# Antibody Fv variants against a DUF1573 domain-containing protein

A lysine, next to a glutamate on the same strand, marks the site considered here on the DUF1573 domain-containing protein from Bacteroidota. The binder is an antibody Fv. All structures and outcomes below are model predictions, with no experimental test behind them.

Target sequence: MKYIFTAAAIALSTTFAFGQDANSPQITFNQETIDYGVIKKASNGEREFIFKNTGKEPLIITNCVGSCGCTVPIWPKTPIAPGEKASIKVKYDTQRIGNFQKTVTVTSNAAAPTKVLTIKGNVEDVPAQPTTPVNTAGASKVSK

Starting design: VH: QITLKESGPTLVKPTQTLTLTCTVSGFSLTDYEVHWIRQPPGKALEWLGVIYVNDNTNYNAAFMSRLTITKDNSKNQVVLTMNNMDPVDTATYYCARENNIGTGLAYWGQGTLVTVSS VL: DIQMTQSPSSLSASVGDRVTITCKASQDVAKYVAWYQQKPGKAPKLLIYDSSKRATGVPDRFSGSGYGTDFTFTISSLQPEDIATYFCQQYRPLPYTFGQGTKLEIK

Backbone model:
């Protein structure tokens, strides 16, 4: 409990002192774009952006904002120590059919204080049962 | 092909400084961090430290006072320097790399045994 | 530092047996646990990462599970070439820490 209180104070200090300082917190993502590919309606919309604090000071994520209500981020609220790994979980609303490309803007006390993560993919509906009659009356089509 | 190879002296006297070089191939040190790990004979592996792409380092606190990791991106070399060697520092020393963040240490050098004795 | 307590320290089993090794972290490490195989005189070989994912080229008989503090590594049908020492590692916070190892022998 005491360390949470102390870490928050340190993070606020470092936010106002940024520049090209090698000692600043740094956030390094495994990947900054996740492609869901082609997925079915109502499938699992949760994906995880894994990152590491590659700096020498505690990293604090102050906010994450999705580009729409359909894209909901959850992020660590406690400081991430130097070298420590963590993740930002992003849930896309897969009830929405069609192609999508959405972003999550990550704000932190890192040297580059704003990072934009991208999710993309295509949500398909369950194929409808065909109701079109099969042509059984005619000769087959010939092509060469 | 991704490779890492440790080189340097195999015998060091107490109080001397150890310098080991990890030469990498098949990837760029501008793209990947490199870790140093050691294994005393018959004992568990011990993580020593890491050098990141941006030249920042993090060290195990137990070794931090006498450990330095540097690199030369153009030579594909990562250098471990450990001061004031003691017989308890006798170990096989490895350099290693993750495949990606969060994948464990996927690539290891063959290791080099460093013996510290009078 | 996070302690990785591995059990058992040694194990003797027959070809075809199911082998289970456990690892307990002293603090929550989420999924960030790896399992390694090490043969005498060789560097460790990564088998499992993120608790349950097989590394490239690792046979299906090797598997892992767990989250948080309790982790399990399983060889579903022991083969003669599986004689080695196996150990876990957490890689959530620094320093990375390793289990003491389990020496696996064929009886």
């Amino acid at each position: 409990m005491k360390y949470i209180f102390t870490a928050a104070a340190i993070a606020l200090s470092t936010t106002f002192a940024f520049g090209q300082d090698a000692n600043s917190p740094q956030i390094t993502f495994n990947q900054e774009t996740i492609d869901y590919g082609v997925i079915k309606k109502a499938s699992n919309g949760e994906r995880e952006f894994i990152f590491k604090n590659t700096g020498k000071e505690p990293l604090i994520i102050t906010n994450c904002v999705g580009s729409c209500g359909c894209t909901v981020p959850i992020w660590p609220k406690t400081p991430i120590a130097p070298g420590e790994k963590a993740s930002i979980k992003v849930k896309y609303d897969t009830q929405r059919i069609g192609n999508f490309q959405k972003t999550v803007t990550v704000t932190s006390n890192a040297a580059a204080p704003t990072k934009v993560l991208t999710i993309k993919g295509n949500v398909e509906d369950v194929p409808a049962q065909p109701t079109t009659p099969v042509n059984t009356a005619g000769a087959s089509k010939v092509s060469k | 092909q991704i490779t890492l190879k440790e080189s340097g002296p195999t015998l060091v006297k107490p109080t001397q400084t150890l310098t080991l070089t990890c030469t990498v191939s098949g990837f760029s040190l501008t793209d990947y961090e490199v870790h140093w790990i050691r294994q005393p004979p018959g004992k568990a592996l011990e993580w020593l430290g890491v050098i990141y792409v941006n030249d920042n380092t993090n060290y195990n606190a137990a070794f931090m006072s006498r450990l330095t990791i540097t690199k030369d991106n153009s030579k594909n070399q990562v250098v471990l320097t450990m001061n004031n060697m003691d017989p308890v520092d006798t170990a096989t020393y490895y350099c290693a790399r993750e495949n990606n963040i969060g994948t464990g240490l996927a690539y290891w050098g063959q290791g080099t045994l460093v013996t510290v004795s009078s | 530092d996070i302690q990785m307590t591995q059990s058992p320290s040694s194990l003797s089993a027959s070809v075809g047996d199911r082998v289970t090794i456990t690892c307990k972290a002293s603090q929550d490490v989420a999924k960030y646990v790896a399992w390694y195989q090490q043969k005498p005189g060789k560097a460790p070989k990564l088998l499992i990462y993120d608790s349950s994912k097989r590394a490239t080229g690792v046979p299906d008989r090797f598997s892992g599970s767990g989250y948080g503090t309790d982790f399990t590594f399983t060889i579903s049908s022991l083969q003669p070439e599986d004689i080695a020492t196996y150990f876990c590692q957490q890689y959530r916070p620094l320093p990375y820490t390793f289990g003491q190892g389990t020496k696996l022998e064929i009886k």

That lysine is K85. Target residues have no prefix, while binder residues take H: for the heavy chain or L: for the light chain, numbered sequentially along each. Every mutant is made from, and compared with, the current lead, which is initially the starting design.

1. H:N56D replaces an amide in CDR-H2 with an acid of similar size. The starting design has no reliable placement on the target, so the asparagine's contacts are unknown. Against the target, H:N56D makes for a worse predicted binder. The mutant cannot be placed reliably either, leaving no structural explanation, and the change is dropped.

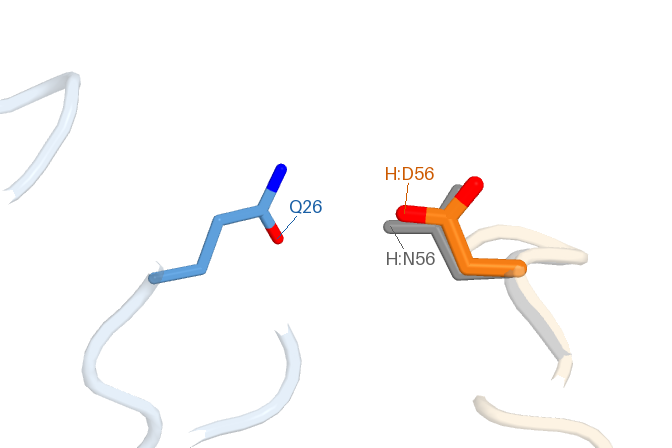
H:N56D near Q26, with the old binder laid onto the new pose, the old side chain in gray, the new one in orange and the target in blue. Throughout, dashed lines are the polar contacts of just the one model drawn; the text goes by what most predictions agree on, which may be fewer bonds.

2. H:N56E puts a longer acid in place of the same asparagine. Upon this change, the complex is predicted to form less readily. The pose stays uncertain, but two unfavorable acids suggest that negative charge does not suit this position. H:N56 stays.

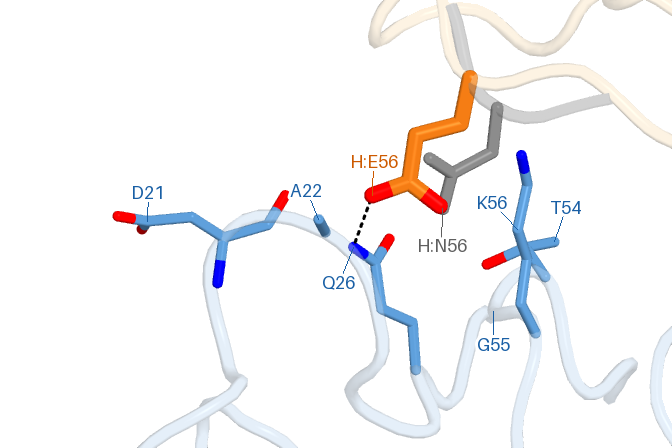
H:N56E with target residues D21, A22, Q26, T54, G55 and K56.

3. H:I101G removes a branched hydrophobic side chain, its partners unknown, from CDR-H3. With H:I101G, the binder is expected to hold the target less firmly. No dependable contacts emerge, although glycine may cost packing surface or loosen the loop. The isoleucine is kept.

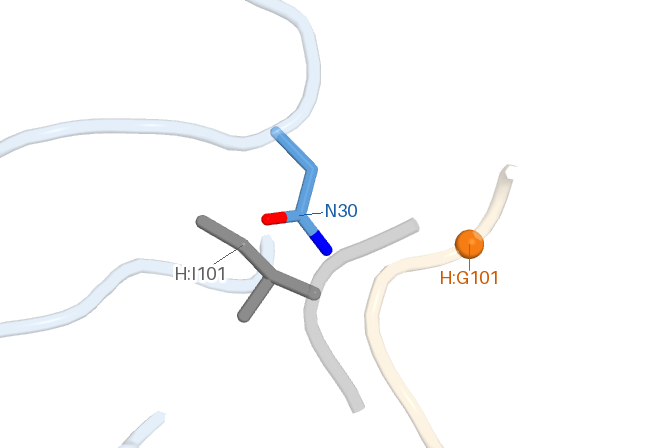
H:I101G and target N30, with the old binder laid onto the new pose.

4. L:R92E reverses the charge of a CDR-L3 residue whose contacts cannot be assigned. Our model suggests that it hinders recognition of the target. The position may prefer a positive charge, but the pose is too uncertain to show why. The change is set aside.

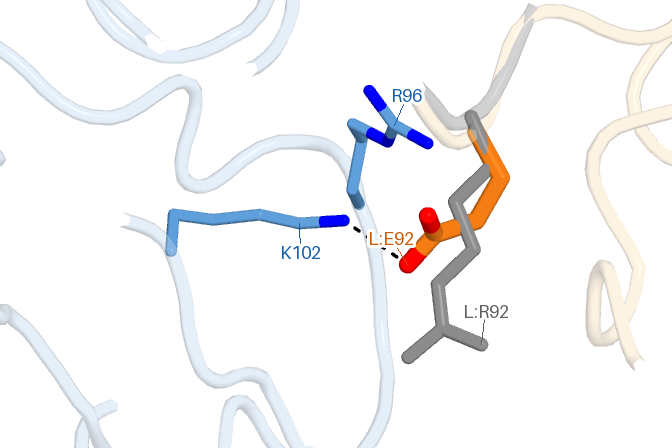
L:R92E with target R96 and K102, the old binder overlaid on the new pose.

5. H:E33Q neutralizes a CDR-H1 acid, also without known partners, while preserving its shape. The predicted interaction loses strength against the current lead. Charge may therefore matter here, though there is no trustworthy pose to confirm it. H:E33 remains.

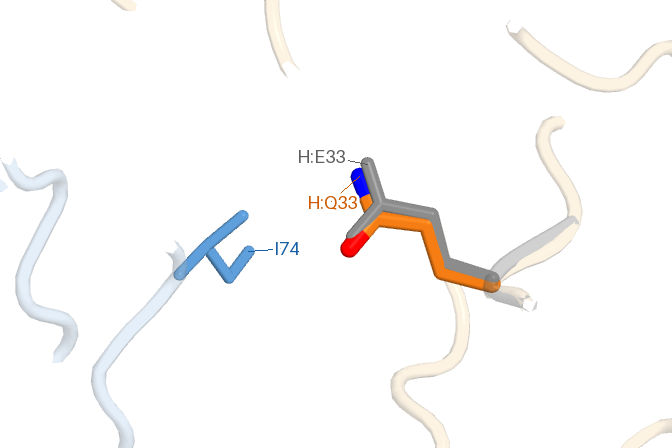
H:E33Q and target I74, with the old binder superimposed on the new pose.

6. L:L94D exchanges a CDR-L3 leucine, whose contacts are likewise unknown, for a short acid. Against the target, it makes for a far better predicted binder. The Fv now takes a defined pose in which L:D94 rests against the strand residue G83. That contact alone hardly explains so large a gain, though an acid may suit this lysine-rich surface better than leucine does. The mutant becomes the current lead.

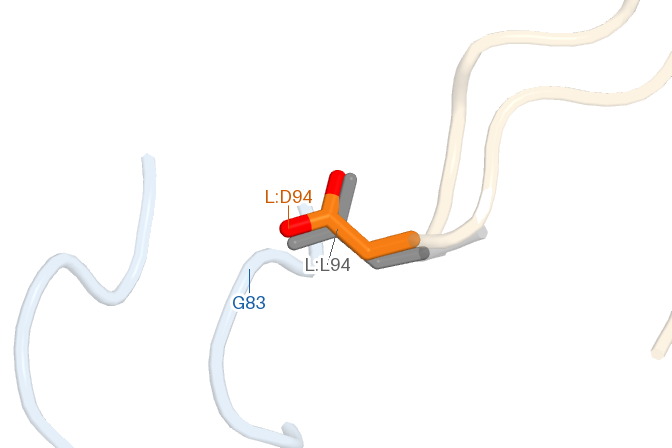
L:L94D and target G83, with the old binder laid onto the new pose.

7. L:R92K swaps one positive side chain for another in CDR-L3, where the arginine makes a backbone-to-backbone hydrogen bond with K85. Upon this change, the modelled complex forms more readily. L:K92 keeps that bond and adds a salt bridge to E84. Nearby, L:D94 gains a salt bridge to K52 and a backbone-to-backbone bond with G83, while L:Y91 loses its packing against K85. Lysine's smaller charged tip probably lets the loop sit better along the target strand. The change is carried forward.

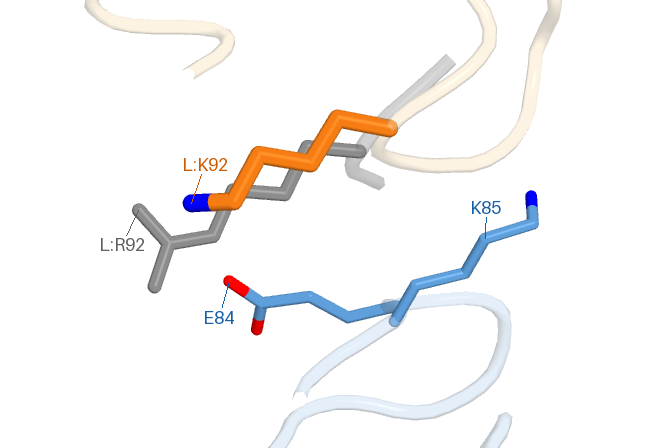
L:R92K with target residues E84 and K85.

8. H:I101L moves a side-chain branch in CDR-H3. The isoleucine lies against T28, N30 and K85, and its backbone hydrogen-bonds to N30. With H:I101L, the binder is predicted to hold the target about as firmly. Leucine keeps the bond and touches N30, F51, K52 and K85, while H:N100 loses its packing against N30. The two hydrophobic shapes appear to trade comparable contacts, and the current lead keeps H:I101.

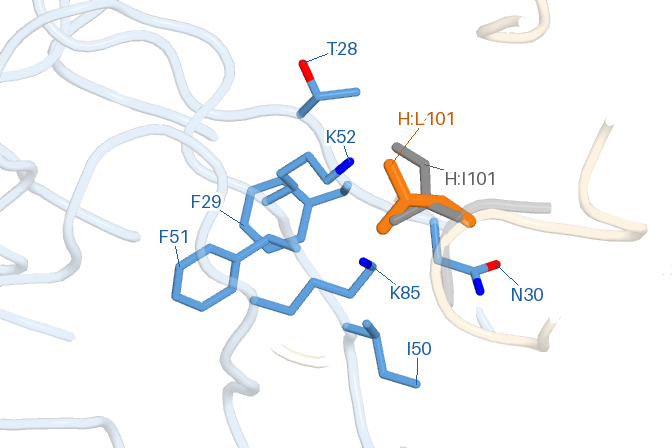
H:I101L among target residues T28, F29, N30, I50, F51, K52 and K85.

9. H:E33L puts a hydrophobic residue in place of the CDR-H1 glutamate, which forms a salt bridge with K52. Our model suggests that this hinders recognition of the target. Leucine only grazes K52 and the pose shifts, with H:I101 gaining contact with K52 but losing its backbone bond to N30. As glutamine is also unfavorable here, the negative charge is probably what counts. The change is dropped.

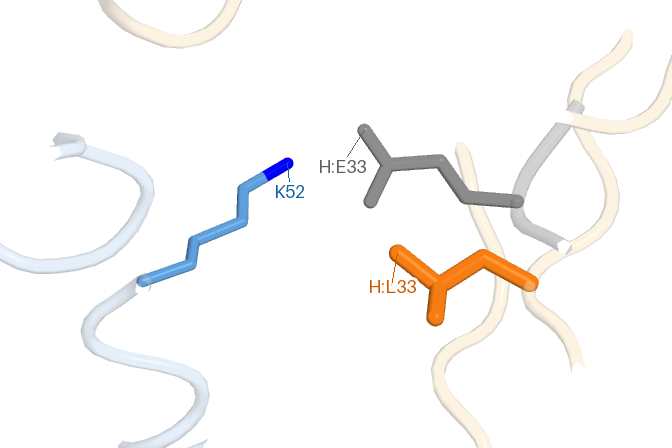
H:E33L beside target K52.

10. H:N54Y brings an aromatic ring into CDR-H2, where the asparagine hydrogen-bonds to both the side chain and the backbone of T54 in a target loop. The variant's computed interaction loses strength against the current lead. Tyrosine finds no lasting contact, and although L:Y91 regains K85, L:Y32 loses I50. The ring is likely too bulky to reproduce the small amide's bonds, so H:N54 stays.

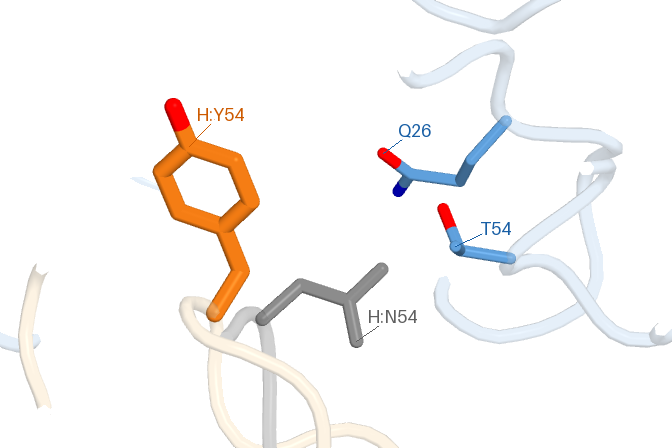
H:N54Y with target residues Q26 and T54.

11. L:Y32D substitutes an acid for a CDR-L1 ring that lies against I50 and K85. Against the target, it makes for a far worse predicted binder. L:D32 forms a salt bridge with K85, but the pose shifts and the positive L:K31 ends up near that same lysine. H:N54 loses its bond to the T54 backbone, and CDR-H3 exchanges several contacts. Lost packing and charge repulsion plausibly outweigh the new ion pair. The tyrosine is retained.

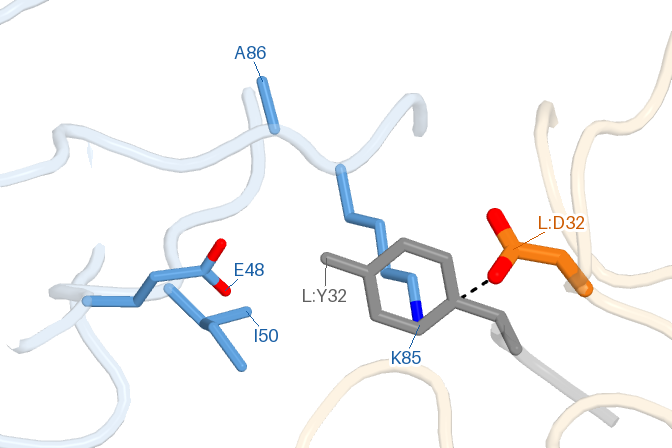
L:Y32D with target residues E48, I50, K85 and A86.

12. L:K92Y replaces the CDR-L3 lysine that pairs with E84 and shares a backbone hydrogen bond with K85. Upon this change, the complex is expected to form less readily. Tyrosine leans on E84 and hydrogen-bonds to it, but the salt bridge and the backbone bond are gone. Taken with glutamate and arginine, this suggests that the position needs both positive charge and the right shape. L:K92 stays.

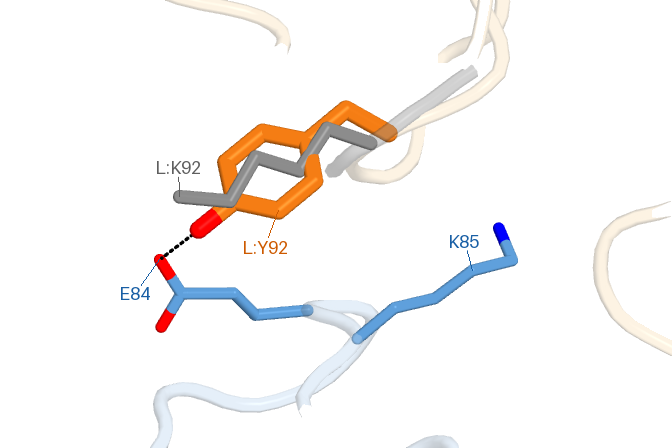
L:K92Y with target residues E84 and K85.

13. L:D94T puts a neutral polar residue in CDR-L3, where the aspartate pairs with K52, rests on G83 and bonds to its backbone. With L:D94T, the modelled binder holds the target far less firmly. Threonine keeps only the packing against G83. Elsewhere H:E98 picks up a salt bridge to K52 and packing around I50, K52 and K85 rearranges, apparently without compensating. Leucine and threonine both fall far short of aspartate, which points to a need for the acid. L:D94 remains.

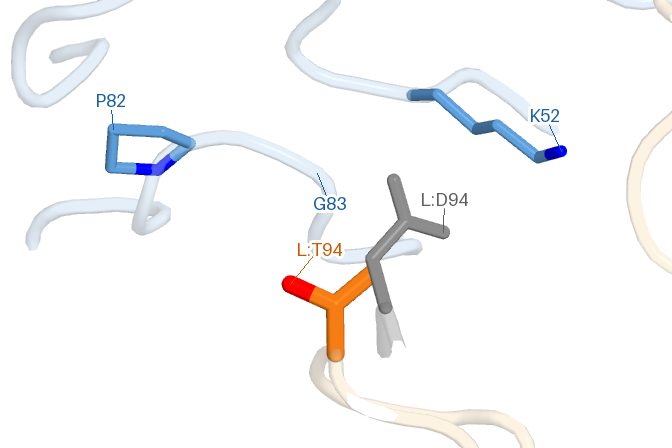
L:D94T with target residues K52, P82 and G83.

14. H:N100D adds a negative charge to CDR-H3, where the asparagine touches N30 and hydrogen-bonds to its backbone. Our model suggests that it enhances recognition of the target. The pose shifts so that H:D100 only brushes N30 and Q31, and H:I101 lets go of T28 and N30. In exchange, H:E98 forms a salt bridge with K85, the H:G102 backbone bonds to K85, and H:T103 settles against I50. The benefit seems indirect, arising from the loop's new seating. This mutant becomes the current lead.

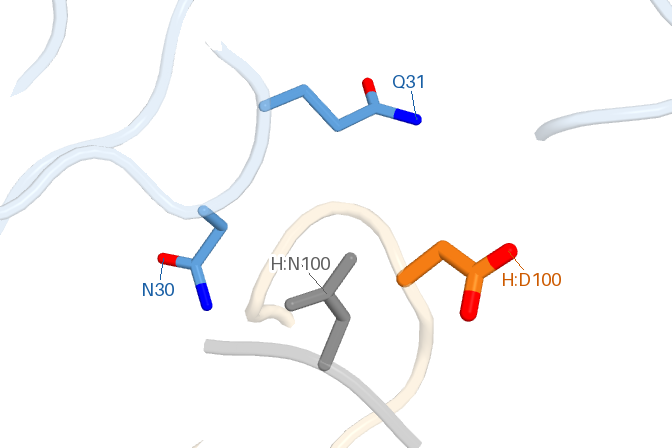
H:N100D with target residues N30 and Q31.

15. H:T103V replaces a hydroxyl with a methyl on the CDR-H3 residue that sits against I50. The predicted interaction roughly keeps the strength of the current lead. Valine makes the same contact, so shape probably matters more here than polarity. H:T103 is kept.

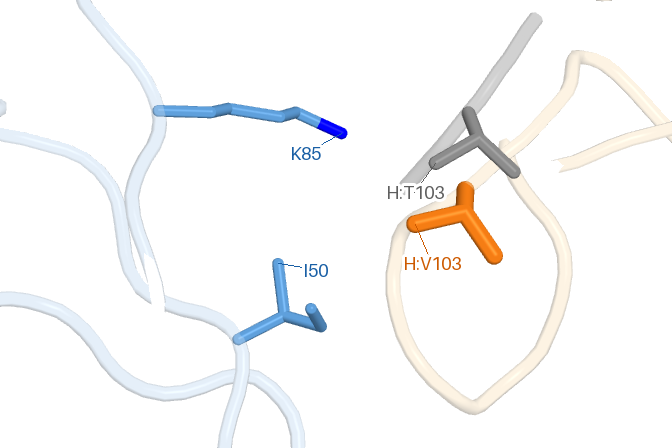
H:T103V with target residues I50 and K85.

The best design overall is mutant 14, which carries L:L94D+L:R92K+H:N100D. It is predicted to be a far better binder than the starting design, and its interface is modelled with confidence.

Final design: VH: QITLKESGPTLVKPTQTLTLTCTVSGFSLTDYEVHWIRQPPGKALEWLGVIYVNDNTNYNAAFMSRLTITKDNSKNQVVLTMNNMDPVDTATYYCARENDIGTGLAYWGQGTLVTVSS VL: DIQMTQSPSSLSASVGDRVTITCKASQDVAKYVAWYQQKPGKAPKLLIYDSSKRATGVPDRFSGSGYGTDFTFTISSLQPEDIATYFCQQYKPDPYTFGQGTKLEIK

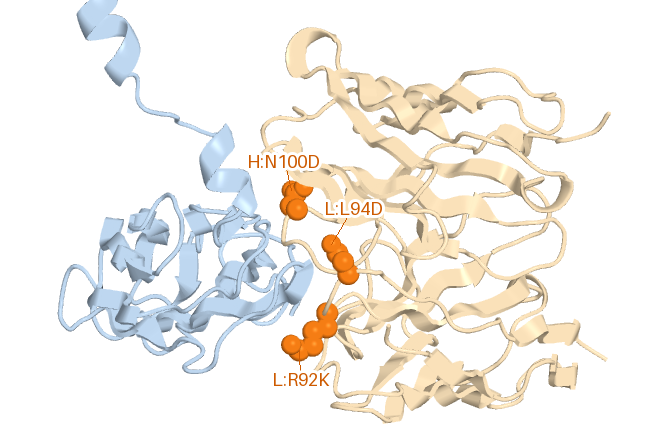
The whole final complex, with the target in pale blue, the binder in pale orange and the side chains that differ from the start as orange spheres.

The predictions favor a binder that matches the charges on the target's strands. Acids at H:33 and L:94 pair with K52, and lysine at L:92 pairs with E84, while the CDR-L3 backbone bonds to G83 and K85. Aspartate at H:100 is favored despite making little contact, apparently because it helps H:E98 and H:G102 engage K85. L:Y91 and L:Y96 also meet K85, and L:K31 pairs with E48, though no mutant tests these residues.

Among the uncharged positions, the models prefer small amides at H:54 and H:56, which hydrogen-bond to T54. Isoleucine or leucine serves at H:101, and threonine or valine at H:103. Tyrosine is much preferred to aspartate at L:32, although that comparison, like those at H:101, precedes the final shift in pose. The predictions argue against removing the charges at H:33, L:92 or L:94, and against an acid at H:56, a bulky ring at H:54 or glycine at H:101. They also caution against giving up aromatic packing simply to gain another salt bridge.